Side-chain changes in an antibody Fv directed at a DUF1540 domain-containing protein

The site on this DUF1540 domain-containing protein posed a mixed chemical problem. Hydrophobic side chains lay among acidic groups and small polar loop residues, so a binder had to cover the greasy patches while compensating the polar groups for any water it displaced.

Target sequence: MSNVMCGATNCSYNQGHVCCANTIKVGGKAATSEESTCCASFLNRAVYSNLAEYTSMRGTSKEILCNVATCNYNSADHCSLDEIEVGGSSQTSFYTETDCLSFDKLS

Starting Fv: VH: QVQLVQSGAEVKKPGASVKVSCKASGYTFTDYVNHWVRQAPGQGLEWMGYIAPFNGRTKYNEKFKGKATMTSDTSASTAYMELSSLRSDDTAVYYCARGDEDSFRTPAYWGQGTTVTVSS VL: DIVMTQSPSTLSASVGDRVTITCKASQSIRKSLAWYQQKPGKAPKLLISDASTLQSGVPSRFSGSGSGTEFTLTISSLQPDDFATYFCQQSKYFPFTFGQGTKLEIK

A model of the two together, with the target as the first chain:
Amino acid sequence: MSNVMCGATNCSYNQGHVCCANTIKVGGKAATSEESTCCASFLNRAVYSNLAEYTSMRGTSKEILCNVATCNYNSADHCSLDEIEVGGSSQTSFYTETDCLSFDKLS
Amino acid sequence: QVQLVQSGAEVKKPGASVKVSCKASGYTFTDYVNHWVRQAPGQGLEWMGYIAPFNGRTKYNEKFKGKATMTSDTSASTAYMELSSLRSDDTAVYYCARGDEDSFRTPAYWGQGTTVTVSS
Amino acid sequence: DIVMTQSPSTLSASVGDRVTITCKASQSIRKSLAWYQQKPGKAPKLLISDASTLQSGVPSRFSGSGSGTEFTLTISSLQPDDFATYFCQQSKYFPFTFGQGTKLEIK
Repeated sequence: MSNVMCGATNCSYNQGHVCCANTIKVGGKAATSEESTCCASFLNRAVYSNLAEYTSMRGTSKEILCNVATCNYNSADHCSLDEIEVGGSSQTSFYTETDCLSFDKLS
Repeated sequence: QVQLVQSGAEVKKPGASVKVSCKASGYTFTDYVNHWVRQAPGQGLEWMGYIAPFNGRTKYNEKFKGKATMTSDTSASTAYMELSSLRSDDTAVYYCARGDEDSFRTPAYWGQGTTVTVSS
Repeated sequence: DIVMTQSPSTLSASVGDRVTITCKASQSIRKSLAWYQQKPGKAPKLLISDASTLQSGVPSRFSGSGSGTEFTLTISSLQPDDFATYFCQQSKYFPFTFGQGTKLEIK
């Protein structure tokens, strides 16, 4: 069970800075820094309306799929953290403007 | 107009508890995180944690785990912080603050502060 | 914990002066830095977020710059209302931490 906090308040799944999507996907397979990661599940609310109310209630019990092979917390294409944070703003319009703030480069 | 009004000053003895309230108005309470920050007399600022009122999830500065308990009442648009087992070094001004819209990790709109004094 | 080191600790200046306050982070925080102004007996006031984004209602004589580990707050022409203590705060890594403050005094 994972908690996802998110700064992209214009995402269709965002409510009160909480991600309400049942599953999120973190991308950036070869990322060397957090800015090269993204939330591939981002949907622009202006286009897709508010979807948070139609998903898991209150943003609990998340599955975090992650293809970022360079991240210390990637385990079998899943995030091993029980809480992550996704970067973005009220001005985010595209998924590449998001990032995983919890990224930690595997050395 | 965003406004956070905190409960009044408290004088407590060591070992007691105190619960500070922070009533929000001028915005949708569940749309923003609520931070707690303390300032000991003549000292700098110390981030204690935040609560997301939408689902009640909290993130604490490890220093204050076991000392502080943050809760919220969405029907009253009010955040609370309870301090337990008070000691003299818990004497400080305690602020609540609403997070910024774009940088929710940044306290943006602050309450007036609540002075908690712990003395024998 | 990320240590935020401000300099100078105290700065004496006259109305009309250009002043610069610096803040150094113990490791890179990219642009996750805020500046606050605090007057005696009052709550801090957010001036700048994300290193350089000026908050609504803050006079344009305030500006912020920097990225990574070094950041500056500049007041281009000091006004009587600007005599206060200034704090920086990082928000990239938990726990969020503040600098020790810079007191700006009348010369």

The structures and effects on binding described here are computed estimates, and none was measured. Binder residues carry H: or L: for the heavy or light chain, and target residues have no prefix. Numbering is sequential along each chain. Each step was made on, and compared with, the best design so far, called the reference.

1. The changes evaluated were H:Thr30Asn and H:Asp102Ala, and the resulting Fv was predicted to bind more loosely than the starting reference. In CDR-H1, H:Thr30 had only grazed Gly16, whereas H:Asp102 in CDR-H3 had rested against Ser89 and hydrogen-bonded to the backbone and side chain of Ser90. The variant could not be placed reliably on the target. Alanine cannot make those side-chain hydrogen bonds, so it was the likelier cause, although the changes were not separated.

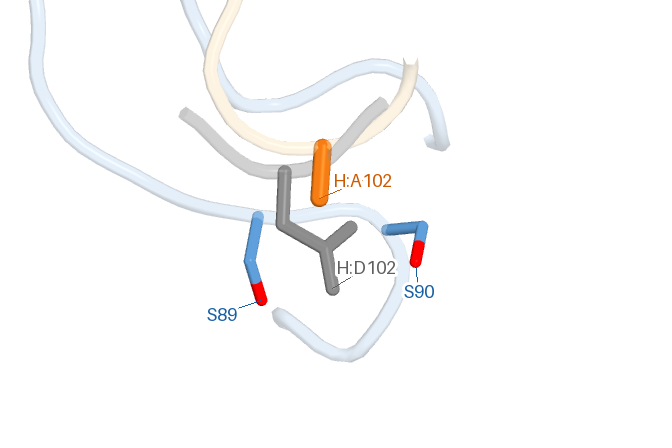
H:Asp102Ala beside Ser89 and Ser90, with the old side chain in gray, the new one in orange and target residues in blue. Throughout, dashed lines are the polar contacts of just the one model drawn; the text goes by what most predictions agree on, which may be fewer bonds.

2. The pair H:Arg105Glu and L:Arg30Asn was expected to leave the Fv less able to bind. H:Arg105 had lain against Leu101 and formed a salt bridge with Glu85, while L:Arg30 in CDR-L1 had paired with Glu34, Glu35 and Asp99. No dependable binding geometry emerged. Reversing one positive charge and removing another probably spoiled the match to these acidic groups.

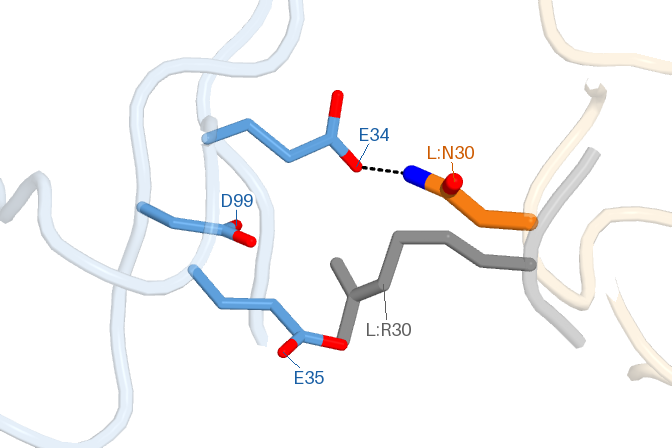
L:Arg30Asn with the target's Glu34, Glu35 and Asp99.

3. After H:Tyr32Pro, the modelled interface was plausibly less stable. This CDR-H1 tyrosine had merely brushed His17, so its contacts did little to explain the result, and the variant's position was uncertain. Proline restricts the backbone and lacks an amide hydrogen, so it may have distorted the loop next to H:Asp31, whose backbone had hydrogen-bonded to His17.

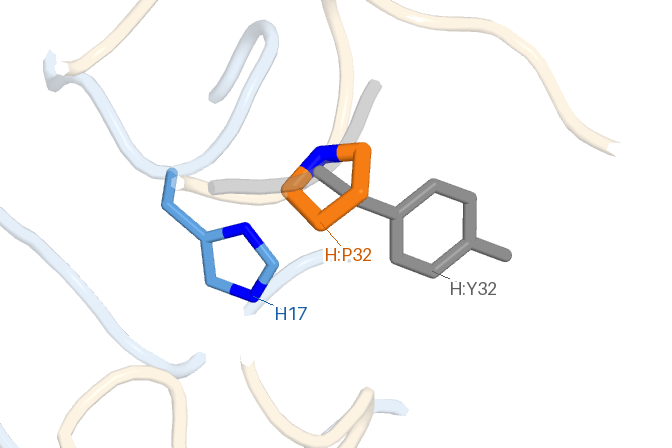
H:Tyr32Pro near the target's His17.

4. With H:Phe54Trp under evaluation, the prediction was a looser binder than the reference. In CDR-H2, H:Phe54 had nestled among the loop residues Gln15, Val18, Cys20 and Arg58, with a backbone hydrogen bond to Arg58. Tryptophan kept the aromatic character, but its larger ring system may not have fitted there. The modelled complex was too uncertain to confirm a clash.

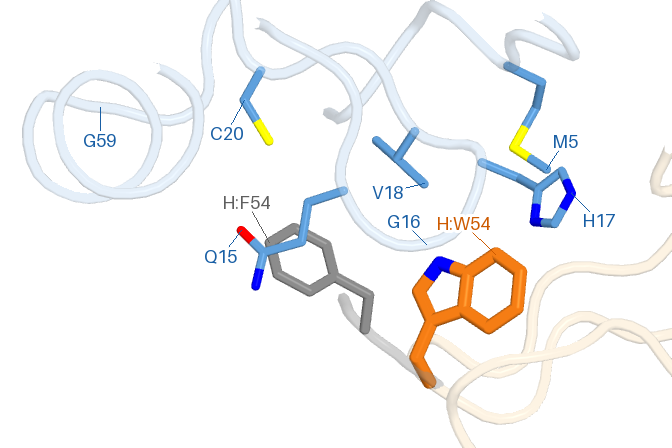
H:Phe54Trp among target residues including Gln15, Val18 and Cys20.

5. Together, H:Phe54Asp and H:Asn55Gln were predicted to reduce the Fv's ability to bind. Next to the phenylalanine, H:Asn55 had contacted Val18 and Arg58 and hydrogen-bonded to the Arg58 backbone. The new contacts could not be assigned with confidence. Aspartate put a charge where a ring had covered partly hydrophobic surface, and glutamine's extra methylene may have carried the amide past its partner. Either could have accounted for the loss.

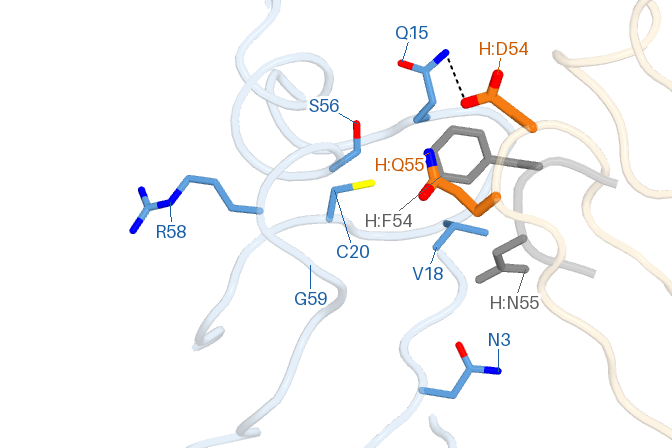
H:Phe54Asp and H:Asn55Gln with target residues including Gln15, Val18, Cys20 and Arg58.

6. The interface after H:Asp102Leu was plausibly less stable in the prediction. The aspartate's contacts with Ser89 and Ser90 had no clear successors, since the variant found no convincing orientation. Leucine branches like aspartate but offers nothing to a serine hydroxyl. As in the alanine-containing variant of step 1, the loss suggested that this target loop preferred a hydrogen-bonding partner.

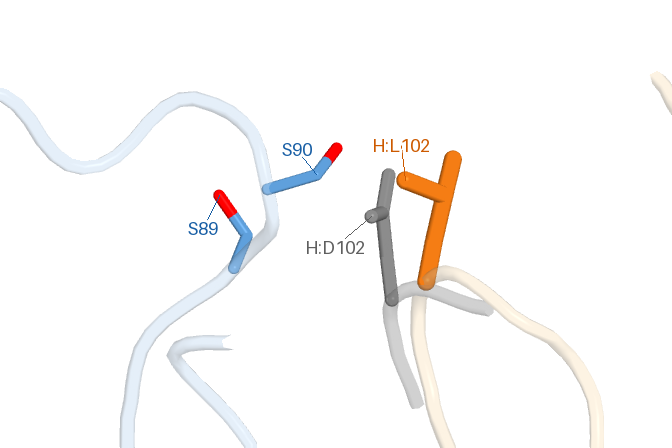
H:Asp102Leu beside the target's Ser89 and Ser90.

7. This step evaluated H:Asn55Phe with L:Arg30Tyr, and the computed result was looser binding. The reference had used these positions for the hydrogen bond to the Arg58 backbone and the salt bridges to Glu34, Glu35 and Asp99. Where the new rings would sit remained unresolved, but aromatic bulk apparently did not make up for the polar interactions given up. The starting Fv remained the reference.

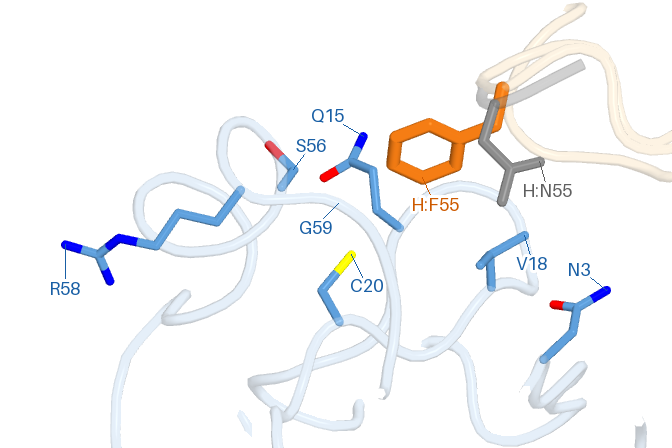
H:Asn55Phe with target residues including Asn3, Val18 and Arg58.

8. H:Glu101Tyr was expected to leave the Fv better able to bind. The CDR-H3 glutamate had touched Ser90 and hydrogen-bonded through its backbone to His17, with no salt bridge for its charge. Tyrosine kept both interactions and also lay against Thr9 and His17. The gain probably came from exchanging an unpaired carboxylate for a ring broad enough to span these loop residues. This variant became the reference.

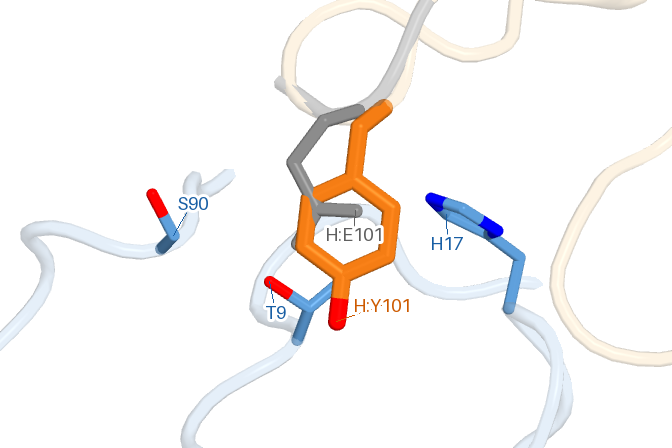
H:Glu101Tyr with the target's Thr9, His17 and Ser90.

9. Following H:Tyr101Asn, the computed interface was plausibly less stable. Asparagine only skimmed Thr9 and His17, and both the Ser90 contact and the backbone hydrogen bond to His17 were gone. Neutrality alone thus seemed insufficient to match tyrosine, whose reach and flat surface probably helped to seat the loop. H:Tyr101 was retained.

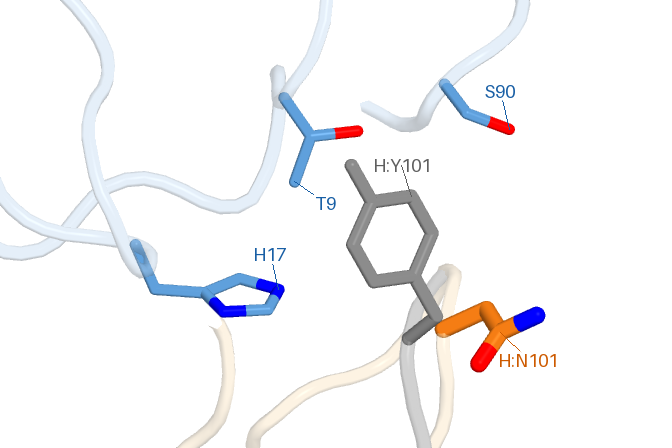
H:Tyr101Asn with the target's Thr9, His17 and Ser90.

10. When H:Tyr50Val and H:Asn55Asp were evaluated, the Fv was predicted to be a far looser binder than the reference. In CDR-H2, H:Tyr50 had served two strand residues, covering Met5 and hydrogen-bonding to Glu85. Valine is much shorter and has no hydroxyl. Aspartate preserves the shape of H:Asn55 but lacks the amide donor that had presumably bonded to the Arg58 backbone. Both losses may have mattered, though there was no trustworthy model of this complex.

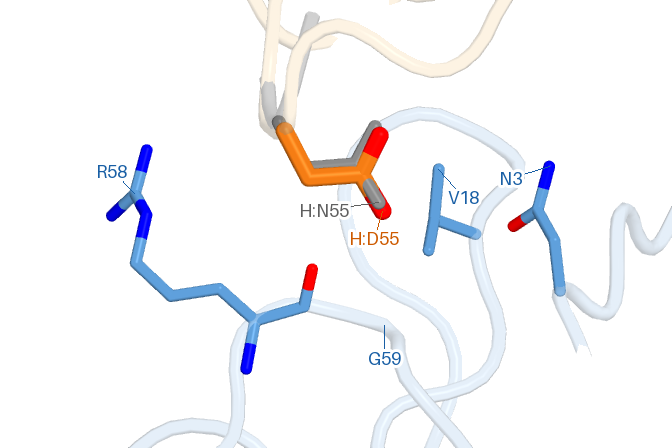
H:Asn55Asp, with the variant laid onto the reference's pose, near the target's Asn3, Val18, Arg58 and Gly59.

11. The combination of H:Arg57Tyr and H:Phe104Tyr was predicted to improve the Fv's ability to bind. In the reference, H:Arg57 had contacted Asn3 and hydrogen-bonded to Thr60. Its replacement gave up that bond, lay across Asn3, Met5 and Glu83, and hydrogen-bonded to Glu83. H:Tyr104 kept the phenylalanine's contacts with Met5, Cys6, Gly7, His17 and Glu85 and added a hydrogen bond to Glu85. H:Asn55 also gained one to Asn3. Tyrosine seemed well suited to strands that presented a methionine among carboxylates, although neither change could be credited alone. Both were carried into the new reference.

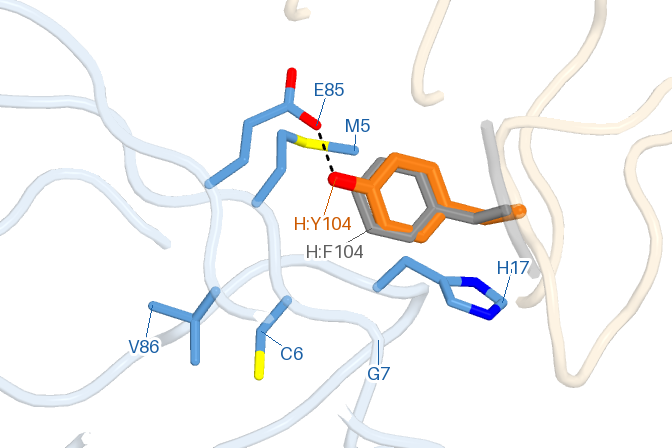
H:Phe104Tyr with the target's Met5, Cys6, Gly7, His17, Glu85 and Val86.

12. After H:Tyr104Arg and L:Arg30Ala, the interface was predicted to be far less stable. H:Tyr104 had covered the surface around Met5 and bonded to Glu85, and L:Arg30 had formed salt bridges with the helical Glu34 and Glu35. An arginine might in principle pair with Glu85, but no reliable arrangement was found. Its flexible chain was probably a poor substitute for the ring, while alanine offered the acidic helix no countercharge.

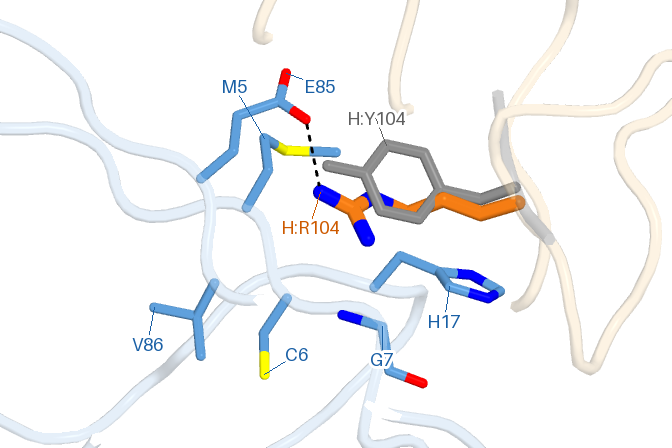
H:Tyr104Arg among target residues including Met5, His17 and Glu85.

13. H:Tyr104Arg was then evaluated with L:Arg30Tyr, and the prediction was again a far looser binder than the reference. The same ring and salt-bridging arginine were removed, and the placement of the Fv was again doubtful. A large side chain at L:30 thus brought no rescue. Because both variants also lacked the light-chain charge, the loss could not be pinned on H:Arg104 alone.

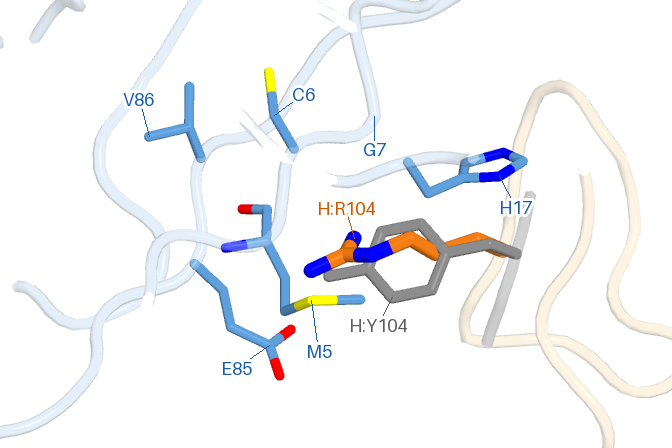
H:Tyr104Arg in step 13, with the target's Met5, Cys6, Gly7, His17, Glu85 and Val86.

14. The variant carrying H:Tyr50Ala and H:Phe54Tyr was expected to be less able to bind. Alanine made no persistent contact, forfeiting the cover over Met5 and the hydrogen bond to Glu85. H:Tyr54 retained the phenylalanine's neighbours but not its backbone bond to Arg58, and H:Asn55 lost its bond to Asn3. Removal of H:Tyr50, shared with step 10, was the more obvious explanation, but it was never tested alone. The reference stayed unchanged.

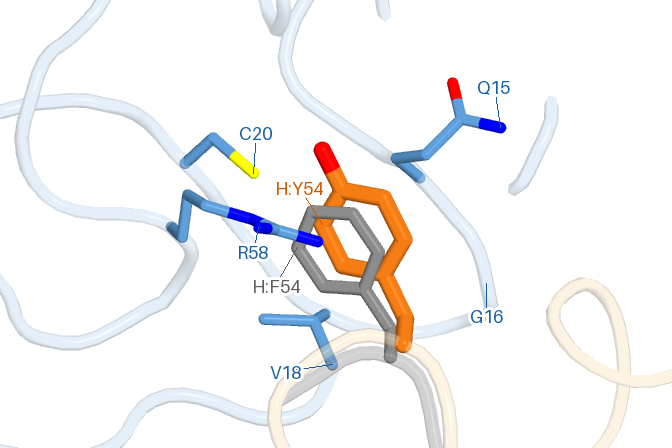
H:Phe54Tyr with the target's Gln15, Gly16, Val18, Cys20 and Arg58.

15. With L:Ser32Phe and L:Lys92Arg, the modelled interface was plausibly more stable. L:Ser32 had made no lasting contact, whereas phenylalanine reached Leu101. In CDR-L3, arginine preserved the lysine's salt bridge to Glu34, rested against Glu34 and Leu101, and hydrogen-bonded to the Leu101 backbone. The pair probably helped by enclosing the leucine, with the broad guanidinium group serving both an acid and a backbone carbonyl. Their separate shares were unknown, and both were kept.

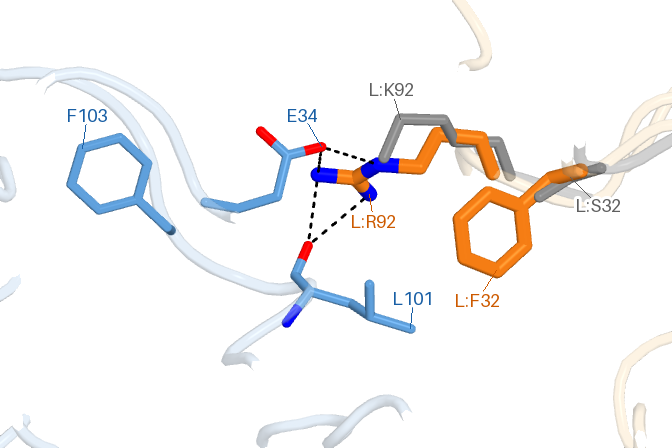
L:Lys92Arg and L:Ser32Phe with the target's Glu34, Leu101 and Phe103.

The best design of the series came from step 15 and carried H:Arg57Tyr, H:Glu101Tyr, H:Phe104Tyr, L:Ser32Phe and L:Lys92Arg. It was predicted to bind far better than the start. Its interface was modelled with confidence and also included a salt bridge from H:Lys59 to Glu83 and a contact between L:Phe94 and Glu85.

Final Fv: VH: QVQLVQSGAEVKKPGASVKVSCKASGYTFTDYVNHWVRQAPGQGLEWMGYIAPFNGYTKYNEKFKGKATMTSDTSASTAYMELSSLRSDDTAVYYCARGDYDSYRTPAYWGQGTTVTVSS VL: DIVMTQSPSTLSASVGDRVTITCKASQSIRKFLAWYQQKPGKAPKLLISDASTLQSGVPSRFSGSGSGTEFTLTISSLQPDDFATYFCQQSRYFPFTFGQGTKLEIK

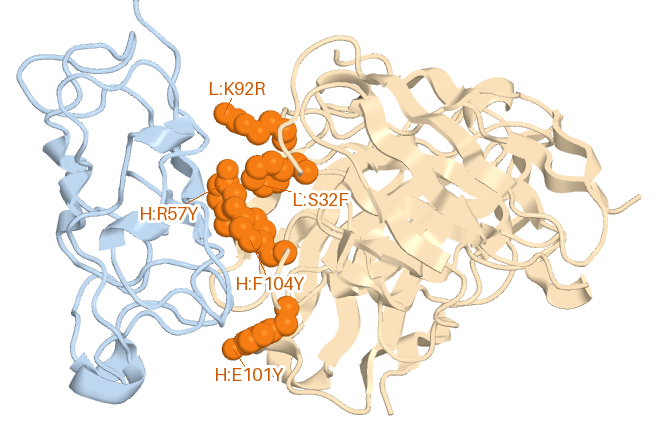
The whole final complex, with the target in pale blue, the binder in pale orange and the side chains that differ from the start as orange spheres.

Overall, the predictions favored tyrosines at H:50, H:57 and H:104, with rings against Met5 and hydrogen bonds to Glu83 or Glu85. On the target's loops they favored another tyrosine at H:101, phenylalanine at H:54, and short hydrogen-bonding side chains at H:55 (asparagine) and H:102 (aspartate). Arginines at H:105, L:30 and L:92 matched the acidic groups, while phenylalanine at L:32 helped to cover Leu101. Single changes argued against tryptophan at H:54, proline at H:32, asparagine in place of tyrosine at H:101, and leucine at H:102. Paired changes argued, less specifically, against removing the rings around Met5, replacing H:Asn55, or giving up the positive charges that faced the target's carboxylates.